Q: The target is a MoaF-like domain-containing protein from Flavobacteriales: MNTTSKKFYTNSRLKIKMNAIVLEMLFETENKMSFTIIDGGGKIENGYTETVETKVTELRTNLFLITWKEISGTTISQIHDLENKLVYTNITMTNGKFYQTTGTIITHNPY

The starting binder is a nanobody, numbered sequentially along its chain: QVQLVESGGGLVQPGRSLRLSCAASGYDLRYYDTAWYRQAPGKQRELVASIIHIWFIEYADSVKGRFTISRDNGKNTVYLQMNSLKPEDTAVYYCNVNNGKYWGQGTQVTVSS

Co-folded model of the target and the binder:
Amino acid sequence: MNTTSKKFYTNSRLKIKMNAIVLEMLFETENKMSFTIIDGGGKIENGYTETVETKVTELRTNLFLITWKEISGTTISQIHDLENKLVYTNITMTNGKFYQTTGTIITHNPY
Amino acid sequence: QVQLVESGGGLVQPGRSLRLSCAASGYDLRYYDTAWYRQAPGKQRELVASIIHIWFIEYADSVKGRFTISRDNGKNTVYLQMNSLKPEDTAVYYCNVNNGKYWGQGTQVTVSS
């Protein structure tokens, strides 16, 4: 993991709005992140949380690919465009269904 | 052992409502995709509604605006609220957890005058 990834994705918090959902991502170590639903839009329980093993890849300055697998087996590929405050998320389920969404970065508190 | 128990089916007149429940034991629903499927006589099983990941809910076009899927993690139960029922909604409704891994036995919904 290079020095730039460590700066932004170790002991740092990132709050994202995706559609009607607001979630917080806590990057604890270089490869561990916990996400928590802050506002589930009335459909998802507020406070839902899951801790996952992440891989962070720097694509270019202020542009990162973060990938992880959830306990369900669902895989997530997420692009963080820190310059434009955008998040692109690809979700692939174990049955092959594929979903794409775009969100915004509300706050980012690097360590 | 994993069990999924559907309830709430029955015979109702068109325009009425029913609420289906699927209670799970031996499996924690909060971490998994949950869905309702239905199968009418002579037809293939079709998706009605699903909770996909924590961010998405999907509905079949034929039920959109009339049916609502929800989940109560404290009761480990997924629901289907079915409003404005039509005769074409007549089917056996099945609860599905973890993308086809676990299925309930089904509950019959019949909509007729």

What is the site like?

A: It lies mostly on target strands rich in hydrophobic side chains, including Leu23, Phe35, Tyr48, Trp68, Ile91, Met93 and Tyr99, with the acidic Glu70 among them. Loops contribute residues such as Lys43, Ile71 and Asn95. Every structure and outcome here is computed, not measured.

Q: Would the Y31A/I52V/N98R mutant bind less well than the starting design?

A: Yes, it is predicted to bind less well. The binder loses an aromatic ring in CDR1, shortens a hydrophobic side chain in CDR2 and gains a positive charge in CDR3. Neither design has a reliable placement on the target, so contacts cannot explain the difference.

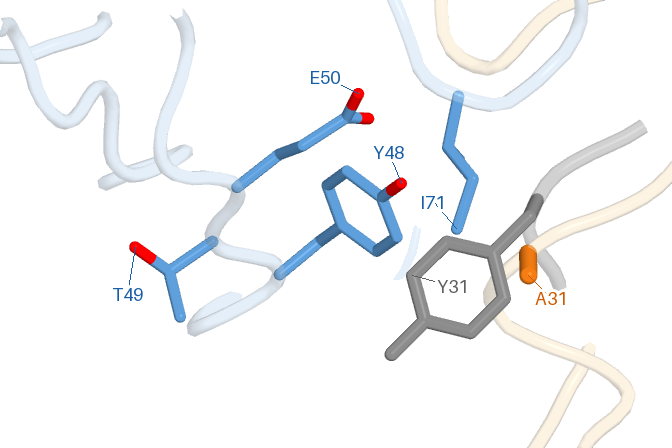
Y31A near target Tyr48, Glu50 and Ile71, with the old side chain gray, the new one orange and the target's residues blue. The close-ups each come from a single predicted structure, whose polar contacts are dashed; only those that persist from model to model count as bonds in the text.

Q: Give me a call on Y32M/I54L/F56L: keep, cut, or indifferent?

A: Cut; predicted binding worsens. Aromatic rings in CDR1 and CDR2 give way to methionine and leucine, and the branch point moves in the side chain at binder position 54. The binding mode is still unresolved, and no substitution can be singled out.

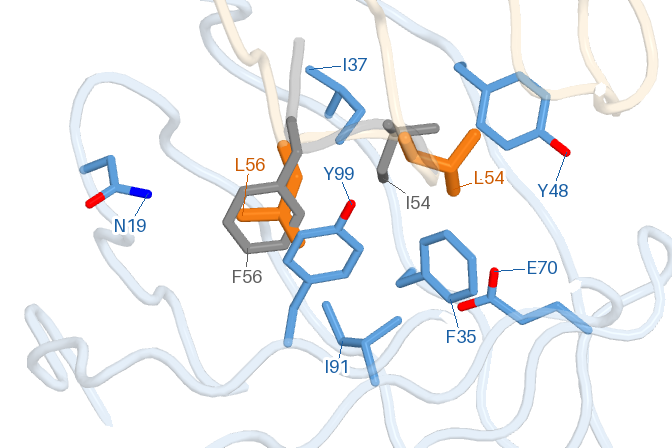
I54L and F56L with target Phe35, Ile37, Tyr48, Ile91 and Tyr99.

Q: Does R30Y/Y31N make this a better binder?

A: No, a worse one by the prediction. CDR1 loses a positive charge, and its tyrosine in effect shifts back a place, leaving asparagine behind. There are no dependable contacts to interpret, and the starting design remains the running best.

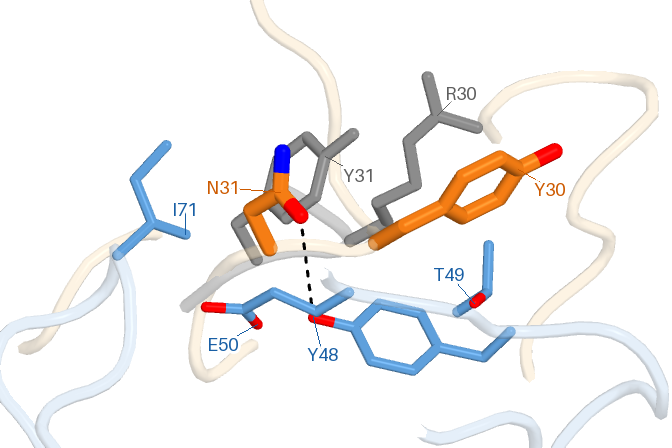
R30Y and Y31N with target Tyr48, Thr49, Glu50 and Ile71.

Q: Is the D28E/E58L/N99E mutant predicted to be the better binder?

A: Yes, predicted better, and it becomes the running best. The nanobody now has a defined placement. In CDR2, Leu58 replaces an acid and rests against target Tyr99, a suitable partner for a nonpolar side chain. In CDR3, Glu99 lies against target Met93 and hydrogen-bonds to Thr94 and Asn95, including their backbone. Glu28 in CDR1 makes no consistent contact. This mutant alone cannot show which substitution matters.

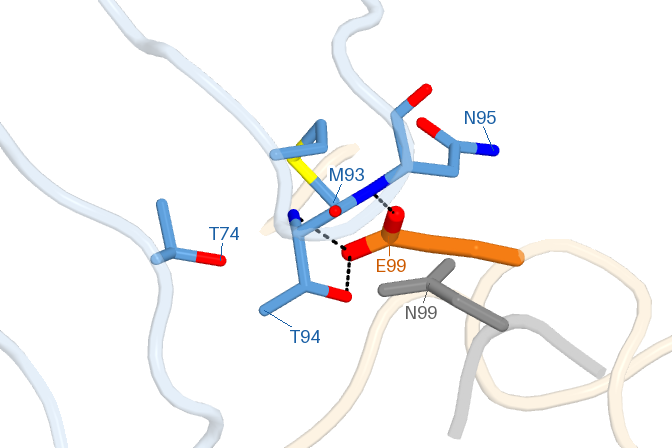
N99E with target Met93, Thr94 and Asn95.

Q: Predict the consequence of E99N for target engagement.

A: Probably no change, so the binder keeps Glu99. Asparagine still touches target Met93 and Asn95 but loses the hydrogen bonds, which therefore seem to add little. The earlier gain more likely comes from E58L or D28E, and of those only Leu58 has a steady contact.

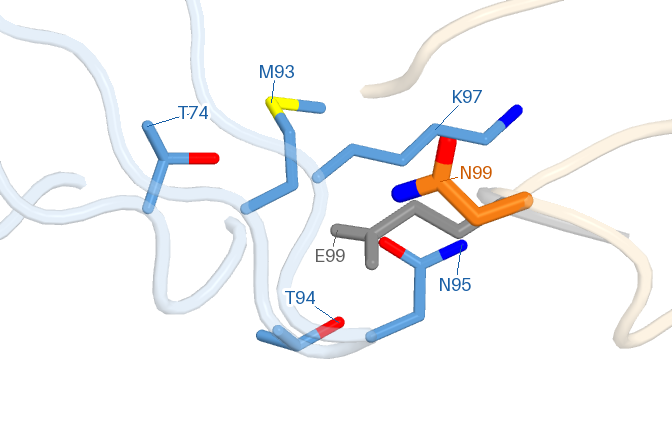
E99N with target Met93, Thr94, Asn95 and Lys97.

Q: Is I52W neutral as far as binding goes?

A: No, it is predicted to be detrimental. Ile52 in CDR2 sits against target Met93 and Tyr99, and with tryptophan there the nanobody's placement becomes uncertain. The large indole ring may not fit the space.

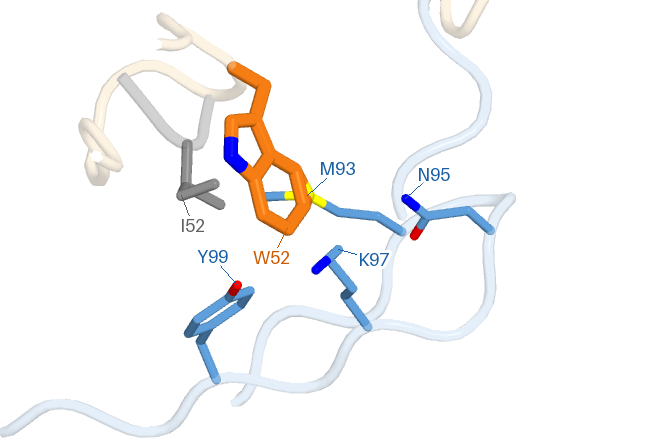
I52W with target Met93, Asn95, Lys97 and Tyr99.

Q: Would D33Y/W55K bind less well than the running best?

A: Yes, far less well in the prediction, with no clear binding mode left. In the running best, Asp33 of CDR1 touches target Met93, while Trp55 of CDR2 nestles among target Met18, Leu23, Phe35, Trp68, Ile76 and Ile91 and hydrogen-bonds to Glu70. A charged lysine is probably a poor match for that largely hydrophobic pocket, though the bulkier residue at 33 may contribute.

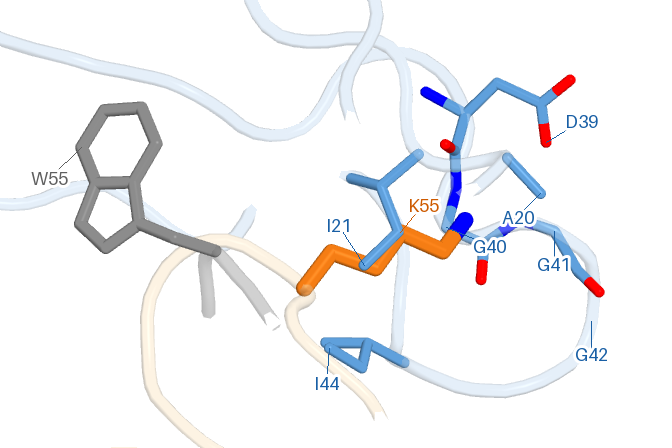
W55K, laid onto the earlier design's pose, with target Ala20, Ile21, Asp39 and Ile44.

Q: Keep, cut, or indifferent on F56L?

A: Keep; predicted binding improves greatly, making this the running best. Leucine at this CDR2 position meets target Tyr99 and Thr101, just as phenylalanine does, and binder Ile52 now also reaches target Ile91. The smaller side chain may let the loop settle closer. The same substitution appears in the unsuccessful Y32M/I54L/F56L, where its companions or the different background presumably mask the benefit.

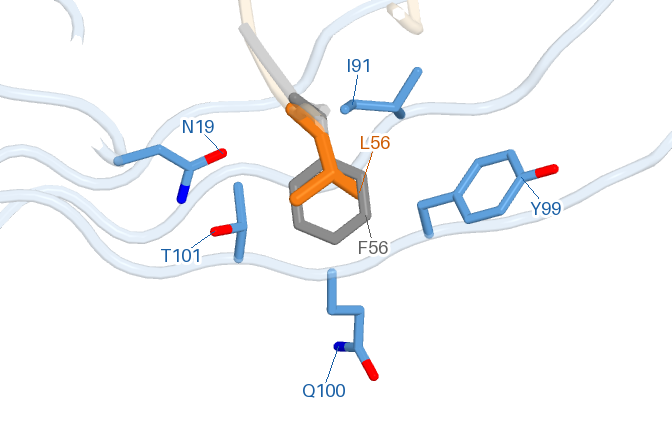
F56L with target Ile91, Tyr99 and Thr101.

Q: Does I51V/I54L/L56S improve the binder?

A: No, it is predicted to be far worse, and its placement becomes unreliable. All these CDR2 positions make nonpolar contacts in the running best: Ile51 with target Ile44, Ile54 with target Phe35, Ile37, Ile44 and Tyr48, and Leu56 with target Tyr99 and Thr101. Small, polar serine plausibly gives up much of its share, but the effects cannot be separated.

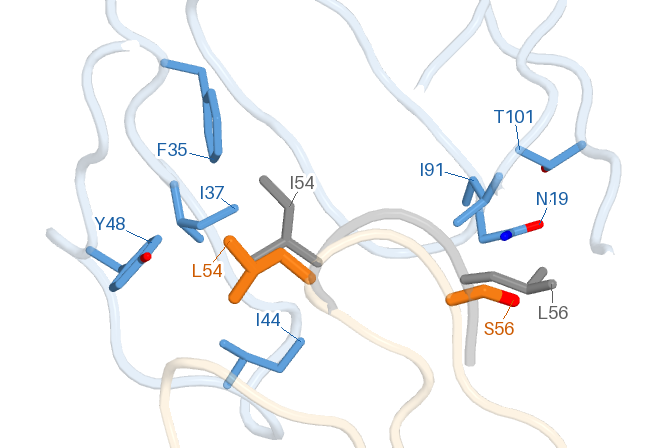
I54L and L56S with target Phe35, Ile37, Ile44, Tyr48 and Thr101.

Q: Is D33Q/L56P predicted to be the better binder here?

A: No, predicted far worse, without a trustworthy position on the target. Binder Asp33 otherwise touches target Met93, and Leu56 covers target Tyr99 and Thr101. Proline restricts the backbone and removes its amide hydrogen, so it could distort CDR2, although losing the charge at 33 may matter too.

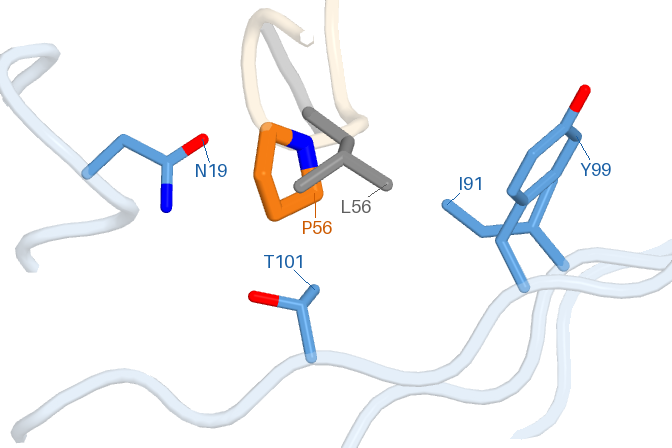
L56P, laid onto the earlier design's pose, with target Asn19, Ile91, Tyr99 and Thr101.

Q: What would Y31G/W55F do to target engagement?

A: It is expected to be much weaker. Binder Phe55 still meets target Met18, Leu23 and Trp68, but loses Phe35, Ile76 and Ile91, and has no ring NH to donate to Glu70. Binder Gly31 gives up target Ile71 and forms backbone hydrogen bonds to Tyr48 and Ser72. Binder His53 picks up target Ile76 and Ile91 as Ile52 loses the latter. This suggests rearrangement around an underfilled pocket, though either substitution could be costly.

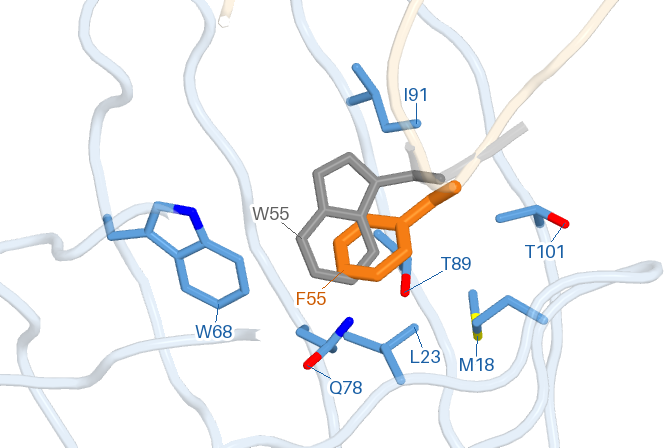
W55F with target Met18, Leu23, Trp68, Thr89 and Ile91.

Q: Is L56F/I57T/E99N a neutral change?

A: No, it is computed to be highly detrimental. With Phe56 restored, binder Ile52 loses target Ile91, and binder Trp55 loses target Leu23 and Phe35. Binder Thr57 keeps target Lys43 but drops a backbone hydrogen bond to Asn19, while binder Asn99 touches only target Asn95. Given the earlier single substitutions, L56F is a likelier cause than E99N; the part played by I57T is unknown.

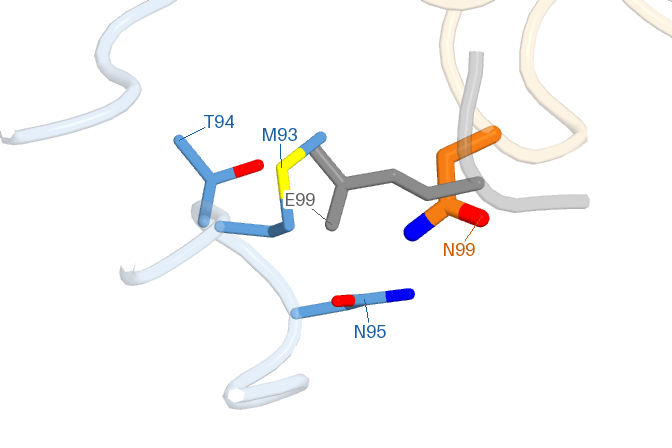
E99N with target Met93, Thr94 and Asn95.

Q: Would L29I/I54V bind less well than the running best?

A: No, it is predicted to bind better, and both substitutions carry forward. Binder Val54 keeps target Phe35, Ile37 and Tyr48 and exchanges Ile44 for Leu23. Valine retains isoleucine's beta branching with one carbon fewer, which may fit this hydrophobic patch more neatly. Position 29 in CDR1 has no stable contact before or after, but an indirect contribution is possible.

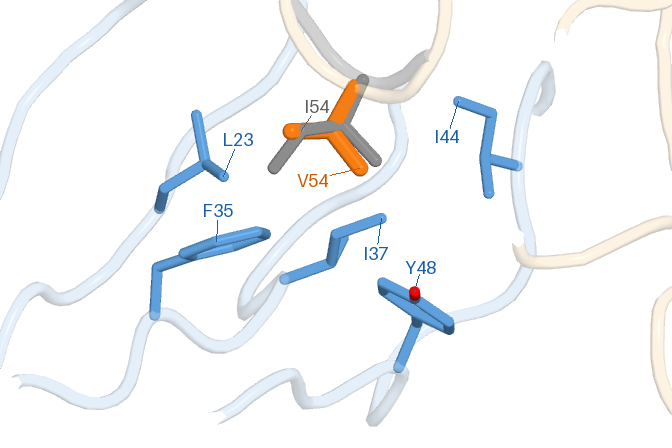
I54V with target Leu23, Phe35, Ile37, Ile44 and Tyr48.

Q: What is the call on Y31L: keep, cut, or indifferent?

A: Cut; modelled binding worsens. In the current running best, Tyr31 lies against target Tyr48 and Ile71, whereas leucine reaches only Ile71. Hydrophobicity alone seems insufficient here, and the broad aromatic ring is probably what spans both partners.

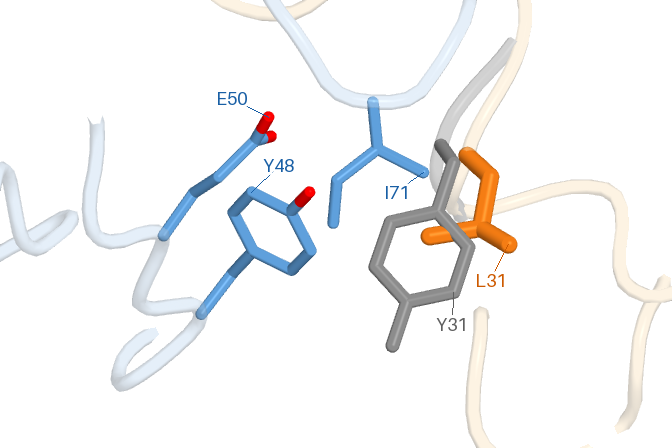
Y31L with target Tyr48, Glu50 and Ile71.

Q: Does Y31R/I57T make a better binder?

A: No, a far worse one in the prediction. Binder Arg31 only grazes target Tyr48, Ile71 and Ser72, and binder Thr57 keeps target Lys43 but loses Ile21. Binder His53 also loses its hydrogen bond to target Thr74, and framework Thr68 leaves target Lys43. Both substitutions replace packing surface with more polar groups, so either may loosen the interface.

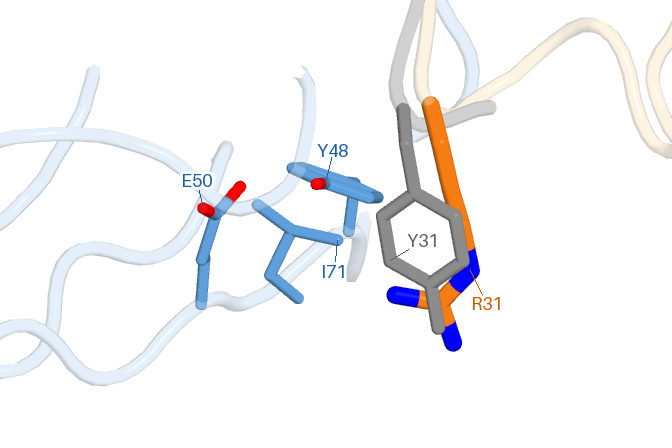
Y31R with target Tyr48, Glu50 and Ile71.

Q: Is the Y31H/I52A mutant predicted to be the better binder?

A: No, predicted far worse. Binder His31 preserves the contacts with target Tyr48 and Ile71 and adds a hydrogen bond to Tyr48. Binder Ala52, however, keeps only target Tyr99, losing Ile91 and Met93. Nearby in CDR2, His53 trades its hydrogen bonds to target Ser72 and Thr74 for other contacts, and Val54 loses target Leu23. That points toward I52A, without isolating it.

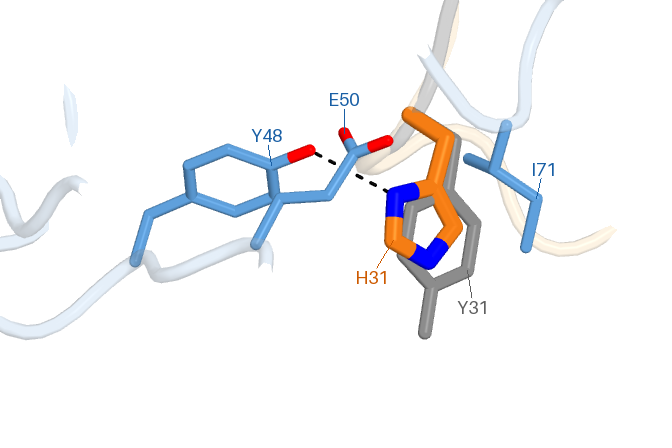
Y31H with target Tyr48, Glu50 and Ile71.

Q: Which design is best overall?

A: The one carrying D28E/L29I/I54V/F56L/E58L/N99E. It is predicted to bind far better than the start, with a confidently modelled interface. Its sequence is: QVQLVESGGGLVQPGRSLRLSCAASGYEIRYYDTAWYRQAPGKQRELVASIIHVWLILYADSVKGRFTISRDNGKNTVYLQMNSLKPEDTAVYYCNVNEGKYWGQGTQVTVSS

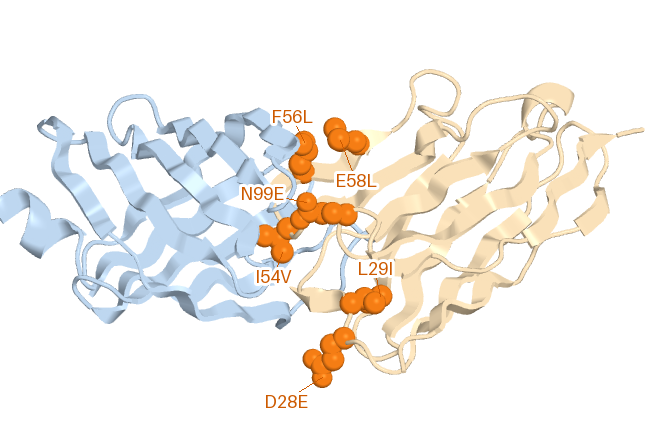
The whole final complex, with the target pale blue, the binder pale orange and the side chains that differ from the start as orange spheres.

Q: What does this target want from a binder?

A: The predictions favor a hydrophobic CDR2 with closely matched side-chain sizes. At its center, Trp55 fills a nonpolar pocket and hydrogen-bonds to target Glu70. Around it they favor aliphatic residues: Ile52 against target Ile91, Met93 and Tyr99, Val54 against the patch around target Phe35, and Leu56 and Leu58 against target Tyr99. Leucine over phenylalanine at 56 is the clearest single gain. Binder Ile51 and Ile57 extend the packing, and His53 hydrogen-bonds to target Ser72 and Thr74.

Outside CDR2, they favor tyrosine at binder position 31, spanning target Tyr48 and Ile71. The framework contacts target Lys43 and Glu45, though no mutant changes those framework residues. At binder position 99, glutamate and asparagine perform about equally.

The predictions disfavor tryptophan at binder position 52 and leucine at 31. Less certainly, because the evidence comes from combined substitutions, they also disfavor shrinking Ile52, replacing Trp55, and putting leucine at 54, serine or proline at 56, or threonine at 57.